Q: The target is Microcin J25-processing protein McjB C-terminal domain-containing protein, from Alteromonas, and the binder is a nanobody. Residues are numbered sequentially along each chain.

Target sequence: MLLNIVANWFYGVNWSVINSRQSRNSSGQEMKWFLVAWFKLAKWHLTINYRAYSVWRHEVVSPCHDLVISSSEGIDPMALIKQVDLAADHHLFKLNSLRRCVVQREMLVRNGVPATLHFGAYSKLGDTKVKCWLDVGGKLLNENPSEIAKYKELDLSKPKGIDWLAFLL

Starting binder, the first baseline: QVQLQESGGGLVQAGGSLRLSCAASGSVSSDWNKGWYRQAPGKEREFVAAIASSGRLNYADSVKGRFTISRDNAKNTVYLQMNSLKPEDTAVYYCAVADQGYDFNIYWGQGTQVTVSS

Computed backbone of the complex, before any changes:
Amino acid sequence: MLLNIVANWFYGVNWSVINSRQSRNSSGQEMKWFLVAWFKLAKWHLTINYRAYSVWRHEVVSPCHDLVISSSEGIDPMALIKQVDLAADHHLFKLNSLRRCVVQREMLVRNGVPATLHFGAYSKLGDTKVKCWLDVGGKLLNENPSEIAKYKELDLSKPKGIDWLAFLL
Amino acid sequence: QVQLQESGGGLVQAGGSLRLSCAASGSVSSDWNKGWYRQAPGKEREFVAAIASSGRLNYADSVKGRFTISRDNAKNTVYLQMNSLKPEDTAVYYCAVADQGYDFNIYWGQGTQVTVSS
Repeated sequence: MLLNIVANWFYGVNWSVINSRQSRNSSGQEMKWFLVAWFKLAKWHLTINYRAYSVWRHEVVSPCHDLVISSSEGIDPMALIKQVDLAADHHLFKLNSLRRCVVQREMLVRNGVPATLHFGAYSKLGDTKVKCWLDVGGKLLNENPSEIAKYKELDLSKPKGIDWLAFLL
Repeated sequence: QVQLQESGGGLVQAGGSLRLSCAASGSVSSDWNKGWYRQAPGKEREFVAAIASSGRLNYADSVKGRFTISRDNAKNTVYLQMNSLKPEDTAVYYCAVADQGYDFNIYWGQGTQVTVSS
């Protein structure tokens, strides 16, 4: 369908030729994730830049209990996350960790992986570093635990956490 | 390197006005988010106002309607017009800028004292 046409244009490859390399059969799924991520990143970039925080905040801070969680058997969360980062690196917009984490979480949840978004800050040498990251059941995705331990998590449901987002956005 | 120079602080009577300025230089781009925080003695630093690269404005509830943030991109300068000042506005006011990279790095000015007498 559309995936094969877009894959040939964007990656410069024919999907039927790639099928001869059976150990890479996940390439089609990764390309689909790349394309979906690219458009979701654009949508979220514009939403975050131009819509009031109150309009979109629920998709950032809400728990995922309202979503139908399908089986995640056969889904590699790390491969999905990496495709979002690859799409962000090849984007027309500069996409920070918040925009990437929002899209990563959305795609993970839609694929049955219950991911939680975290937001934290720490100060060193007068400057303040802020980072957004994900976990699944308390297990960090693609992040160093000793690095994340430096951050004081901000509660995005409270006014102080909301104030930090108001500045960074 | 990032350099931020605040000015415009001082002593003012309640009900008065002050205008803070923050001139940014070095690697600070005009499309970085810029804003103001303040810290009263014995309190944590708190958000006051911000202007995003898109031009979108945000204010803390405690200052809405009294304070106005603005910028001059040609001078790489952000301003805070503070009207109807109250004694509880007394604090050190810090200019802050946030780069548009992958991680959010926030750079702070040295701060300028604002004292509102009753």

A: Everything said here about structure and binding comes from computational prediction; none of it has been measured.

Q: The first round changes one CDR3 residue, A96V. Would this mutation disrupt binding to the target?

A: No, predicted binding looks about the same, so the baseline stays as it is. In the baseline, the binder's A96 rests against the target's F167. V96 leans on the neighbouring L168 instead, and the binder's W108 picks up contact with W164. One small hydrophobic side chain replaces another on a greasy surface, which probably explains why so little changes.

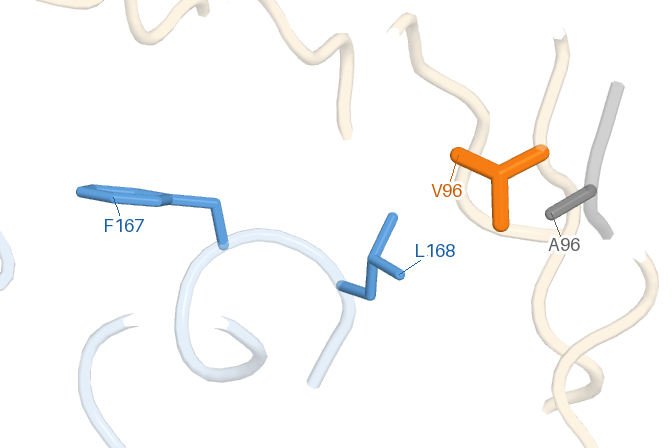
Close-up of A96V, with the old side chain in gray, the new one in orange and the target's F167 and L168 in blue. Only one of the repeated predictions is pictured each time, with dashes for its possible hydrogen bonds; a bond that most other predictions lack is treated as absent in the text.

Q: The next round pairs G35H in CDR1 with Y102F in CDR3. Summarise the binding consequence for the target.

A: Reduced binding, by prediction, and the baseline is kept. G35 has almost no contact with the target, while H35 presses against A166 and F167. F102 keeps what Y102 had: a backbone-to-backbone hydrogen bond with S97, plus contact with S97 and R100. The losses are elsewhere. The binder's N33 no longer hydrogen-bonds to the backbone of F167 and L168, and F47 leaves D163. Histidine's extra bulk may disturb its neighbours, though the two mutations were not tested apart.

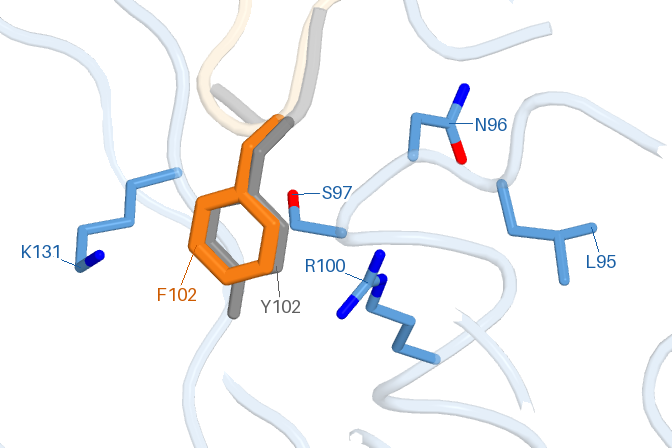
Close-up of Y102F, with the target's L95, N96, S97, R100 and K131.

Q: Now K34G in CDR1 comes with Y102N and D103E in CDR3. Is this variant better, worse, or the same as the baseline for binding the target?

A: About the same, according to the predictions, and the baseline does not change. That is surprising, because N102 loses the contacts with S97 and R100, and E103 loses the salt bridge that D103 makes with the target's K131. Position 34 hardly meets the target either way. N33 and F47 each give up a contact too, but N33 now touches F167 and Y37 reaches W164. These gains may offset the losses. Neither Y102's contacts nor the K131 salt bridge looks indispensable here.

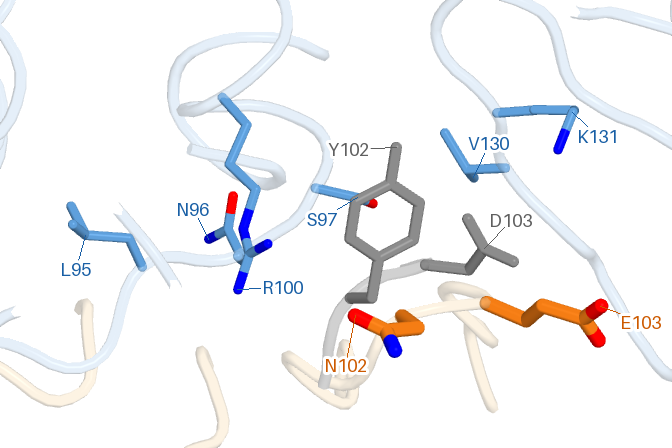
Close-up of Y102N and D103E, with the target's L95, N96, S97, R100, V130 and K131.

Q: Three CDR3 mutations arrive together: Y102F, F104Y and I106T. Would they disrupt binding to the target?

A: Yes, predicted binding is badly disrupted, and the baseline remains. In the baseline, F104 sits among N96, L98, V130 and L168, while I106 touches T128, V130, W164, F167 and L168. Both also pair backbone to backbone with a target strand, at V130 and T128. With the three changes, the model no longer places these residues reliably, so there are no new contacts to interpret. Adding hydroxyl groups at two greasy positions is a plausible cause, but the round cannot say which mutation matters most.

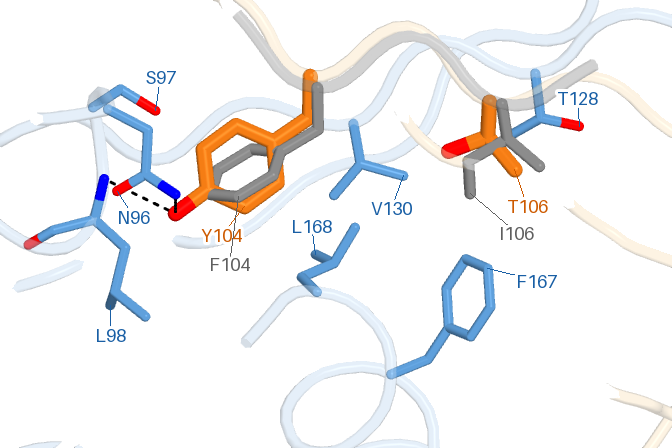
Close-up of F104Y and I106T, with the target's N96, S97, L98, T128, V130, F167 and L168.

Q: This round combines N33D in CDR1 with F104H and I106V in CDR3. Summarise the binding consequence for the target.

A: Reduced binding is predicted, so the baseline carries on. D33 loses N33's hydrogen bonds to the backbone of F167 and L168. H104 gains hydrogen bonds to N96 and to the backbone of F167, but gives up contact with L98 and V130. V106 keeps its backbone pairing with T128 yet no longer reaches V130, W164 or L168, as might be expected of a shorter side chain. F47 and A50 also come away from F167. The blame cannot be divided among the three.

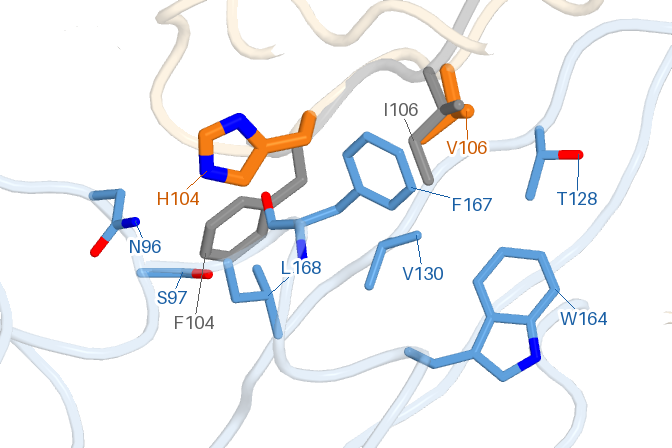
Close-up of F104H and I106V, with the target's N96, S97, T128, V130, W164, F167 and L168.

Q: Next come G35R in CDR1 and G101A and F104Y in CDR3. Is this variant better, worse, or the same as the baseline for binding the target?

A: Worse, on the predictions, and the baseline holds. The new side chains do make contacts: R35 hydrogen-bonds to the backbone of A166 and F167, and Y104 does so to N96 and to the backbone of L98. A101, like G101, only grazes N96. Meanwhile F47 and A50 lose F167, and N33 loses its hydrogen bond to the backbone of L168. A large, charged arginine may push these neighbours aside. New hydrogen bonds evidently do not guarantee a better prediction.

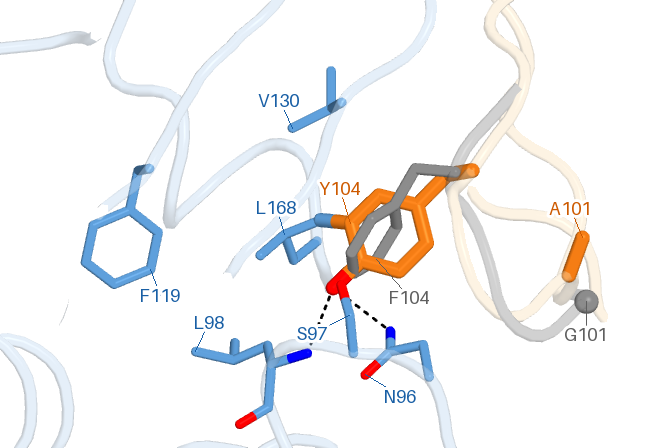
Close-up of F104Y and G101A, with the target's N96, S97, L98, F119, V130 and L168.

Q: Two CDR3 mutations follow, A96L and D103G. Would they disrupt binding to the target?

A: Yes, the predictions show weaker binding, and the baseline is unchanged. L96 still rests on F167, as A96 does. G103 has no side chain to form the salt bridge with K131, and the binder's Y37 loses F167. It is tempting to blame the missing salt bridge, but D103E lost it too, in a round that came out level. The contacts therefore leave the cause open.

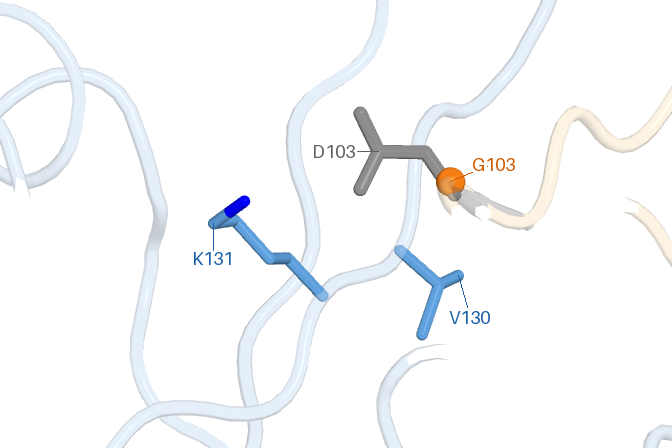
Close-up of D103G, with the target's V130 and K131.

Q: This time W32Y in CDR1 joins A98L and N105Q in CDR3. Summarise the binding consequence for the target.

A: Essentially unaltered binding, as modelled, and the baseline stays. Position 32 makes no steady contact with either residue. L98 keeps A98's contact with F167 and adds L168. Q105 lies against K129 but loses the hydrogen bond that N105 makes to it. N33 and I106 each lose a contact with L168, while W108 gains W164. The extra greasy contact from L98 may be cancelled by these small losses.

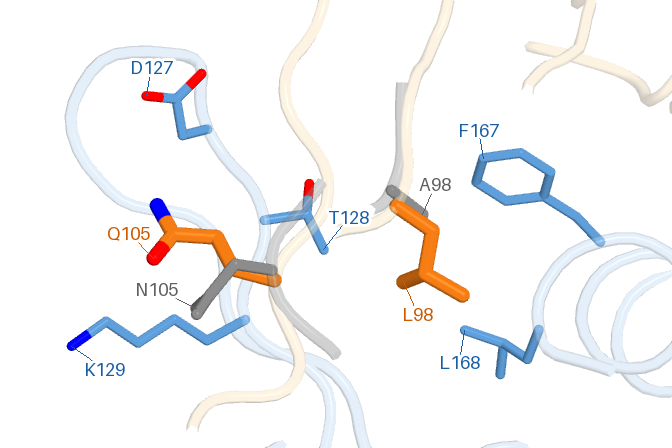
Close-up of A98L and N105Q, with the target's D127, T128, K129, F167 and L168.

Q: A single CDR3 mutation now, F104I. Is this variant better, worse, or the same as the baseline for binding the target?

A: Better, by prediction, and F104I joins the baseline. I104 keeps the backbone pairing with V130 and still touches N96 and V130. It trades L98 and L168 for L169. Elsewhere, N58 loses its hydrogen bond to the backbone of A166. The contact list shows no obvious gain, so the reason is uncertain, though a compact aliphatic side chain may simply fit this greasy spot better than a ring.

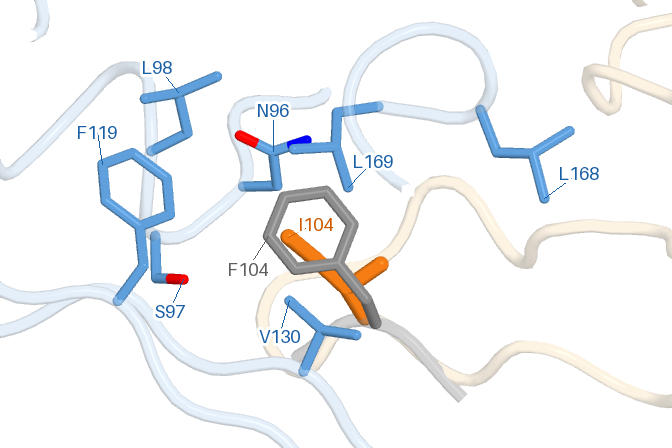
Close-up of F104I, with the target's N96, S97, L98, F119, V130, L168 and L169.

Q: On that new baseline, A50L in CDR2 is combined with Y102T and I104N in CDR3. Would these mutations disrupt binding to the target?

A: Yes, binding is predicted to suffer, and the baseline with I104 is kept. L50 holds F167 and adds A166. T102 loses the backbone pairing with S97 and keeps only R100. N104 gains a hydrogen bond to S97 and contact with L168, but no longer rests on N96, V130 or L169. A polar amide is probably a poor substitute for isoleucine there, although the other two changes could contribute.

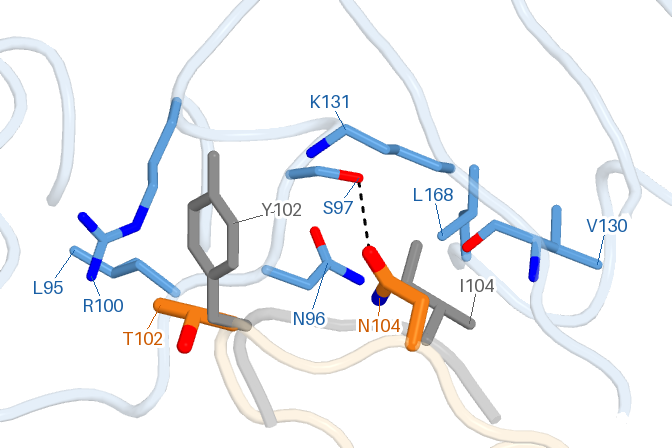
Close-up of I104N and Y102T, with the target's L95, N96, S97, R100, V130, K131 and L168.

Q: A98V in CDR3 is tried alone. Summarise its binding consequence for the target.

A: Unaltered binding, more or less, in the predictions, and the baseline does not move. A98 in this baseline has only a glancing contact with L168, whereas V98 settles against F167 and L168. Q100 gains a hydrogen bond to the backbone of L168 and I104 gains L98, while S54 lets go of Y50. The larger hydrophobic side chain is tolerated, but the added contacts bring no clear predicted benefit.

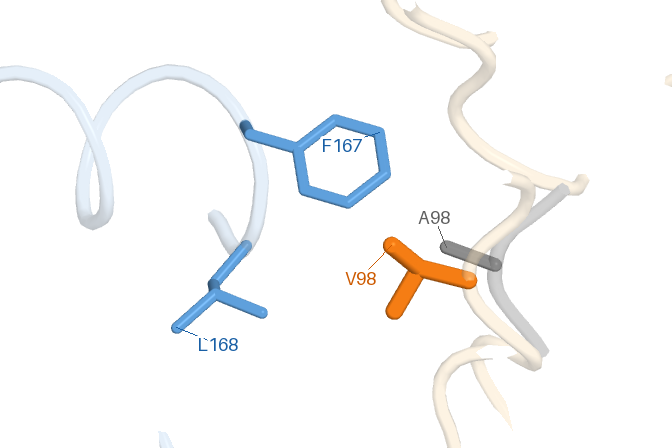
Close-up of A98V, with the target's F167 and L168.

Q: Three more CDR3 mutations come as a set: Q100P, G101S and I104Y. Is this variant better, worse, or the same as the baseline for binding the target?

A: Worse, as computed, so the baseline stands. P100 loses Q100's light touches on K94, N96, L168 and L169, and S101 meets N96 as faintly as G101 did. Y104 gains hydrogen bonds to N96 and R99 and contact with L168, but gives up V130 and L169. Putting a bulkier, more polar side chain at 104 is a likely problem, though not one this round isolates.

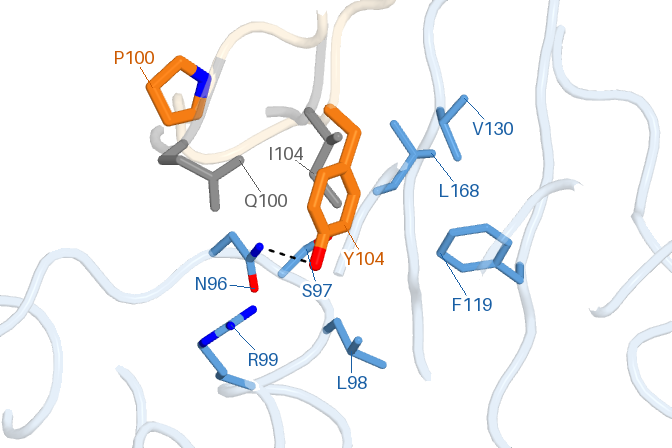
Close-up of I104Y and Q100P, with the target's N96, S97, L98, R99, F119, V130 and L168.

Q: One CDR2 mutation, A50Y. Would it disrupt binding to the target?

A: Yes, predicted binding is weaker, and the baseline stays. A50 rests on F167; Y50 misses that residue and touches A166 and L169 instead. I104 gains L168 and N105 gains K129, yet the prediction still falls. Tyrosine is probably too bulky for a place that alanine fills neatly.

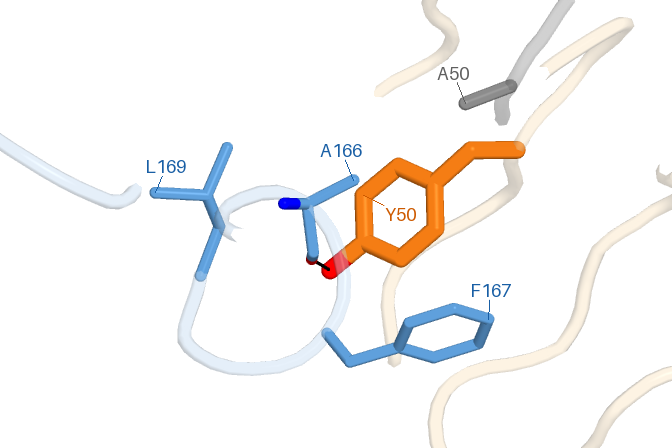
Close-up of A50Y, with the target's A166, F167 and L169.

Q: Another single change, Y107E, near the end of CDR3. Summarise its binding consequence for the target.

A: Reduced binding, on the predictions, and the baseline is retained. Y107 lies against the target's D127. E107 puts a negative charge beside that negative residue, and the likely repulsion offers a simple explanation. S54 also loses its hydrogen bond to the backbone of N49. New contacts from F47, I104 and N105 do not make up the difference.

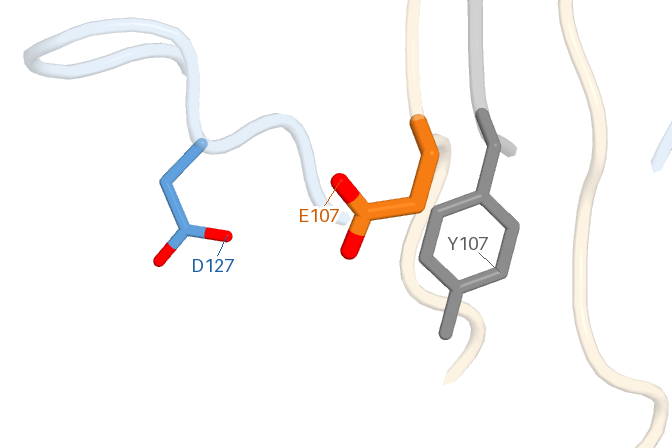
Close-up of Y107E, with the target's D127.

Q: Here N58D in CDR2 is joined by A98V and Q100P in CDR3. Is this variant better, worse, or the same as the baseline for binding the target?

A: Better, the predictions say, and all three mutations enter the baseline. D58 touches F167, where N58 had no steady contact. V98 rests on L168, and P100 lies against K94. Y102 also gains a hydrogen bond to K131. A98V alone made no clear difference, so the improvement probably needs N58D, Q100P or the combination; the contacts do not settle which.

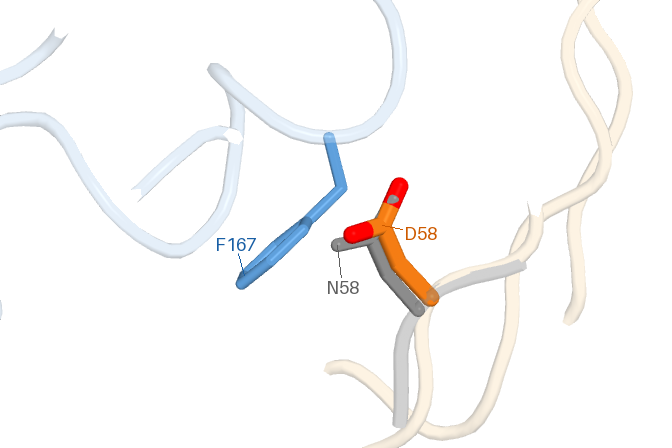
Close-up of N58D, with the target's F167.

Q: On this updated baseline, A52K in CDR2 is paired with Y107I in CDR3. Would these mutations disrupt binding to the target?

A: No, they are predicted to enhance it, and both are carried forward. A52 makes no steady contact, but K52 hydrogen-bonds to the backbone of I48 and touches N49 and F167. I107 keeps Y107's contact with D127. R45 gains W164, R56 gains a hydrogen bond to the backbone of Y50, and N105 gains one to D127. Lysine's length probably lets it reach what alanine cannot, but the two mutations share the credit.

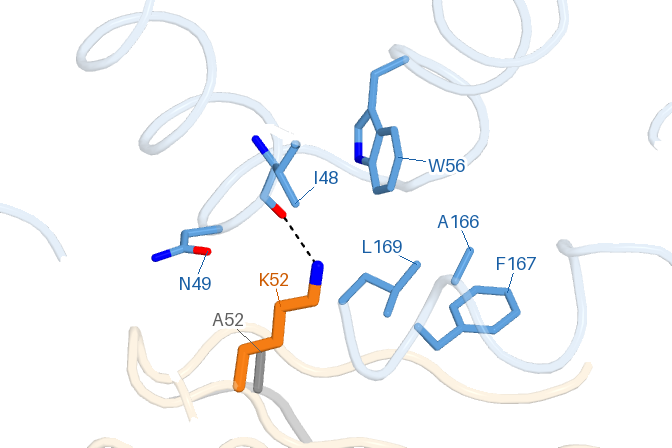
Close-up of A52K, with the target's I48, N49, W56, A166, F167 and L169.

Q: Which design comes out best overall?

A: The last one, carrying A52K, N58D, A98V, Q100P, F104I and Y107I. It is predicted to bind far better than the start, with a confidently modelled interface.

Best design: QVQLQESGGGLVQAGGSLRLSCAASGSVSSDWNKGWYRQAPGKEREFVAAIKSSGRLDYADSVKGRFTISRDNAKNTVYLQMNSLKPEDTAVYYCAVVDPGYDINIIWGQGTQVTVSS

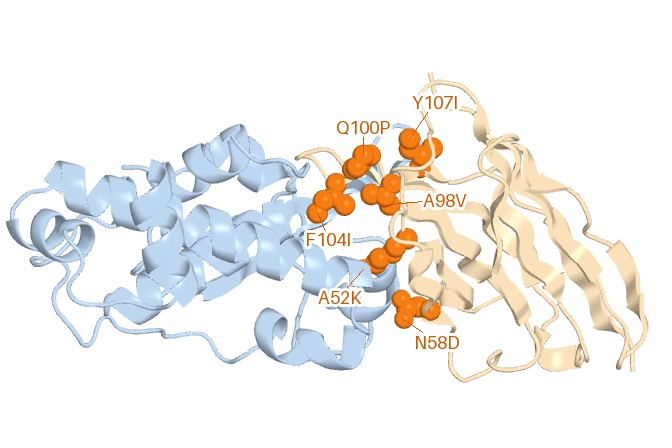
The whole final complex, with the target in pale blue, the binder in pale orange and the side chains that differ from the start as orange spheres.

Q: What does this target want from a binder?

A: The predictions favor a greasy centre, framed by polar and charged contacts. The centre faces the target's F167 and L168 and the nearby V130 and L169. At 104 they favor isoleucine: it beat phenylalanine in a direct swap, while tyrosine, histidine and asparagine appeared only in losing combinations. Isoleucine also looks safest at 106, since threonine and valine were both in losing sets. Position 50 should stay small: tyrosine alone did worse, and leucine was in a losing set. Positions 96 and 98 tolerate valine.

Around that centre, N33 and S54 hydrogen-bond to the target's backbone, and K52 appears to extend that pattern. The target's lysines suit acidic partners: in the best design, D31 pairs with K94 and E44 with K160. The K131 salt bridge from D103 seems less essential. At 107, beside D127, avoid a negative charge; isoleucine is acceptable in the best design.

Be wary of large side chains at 35, where histidine and arginine both appeared in losing sets. Above all, don't judge a mutation by its own new contacts alone: several made fresh hydrogen bonds while their neighbours lost hold, and the predictions came out worse.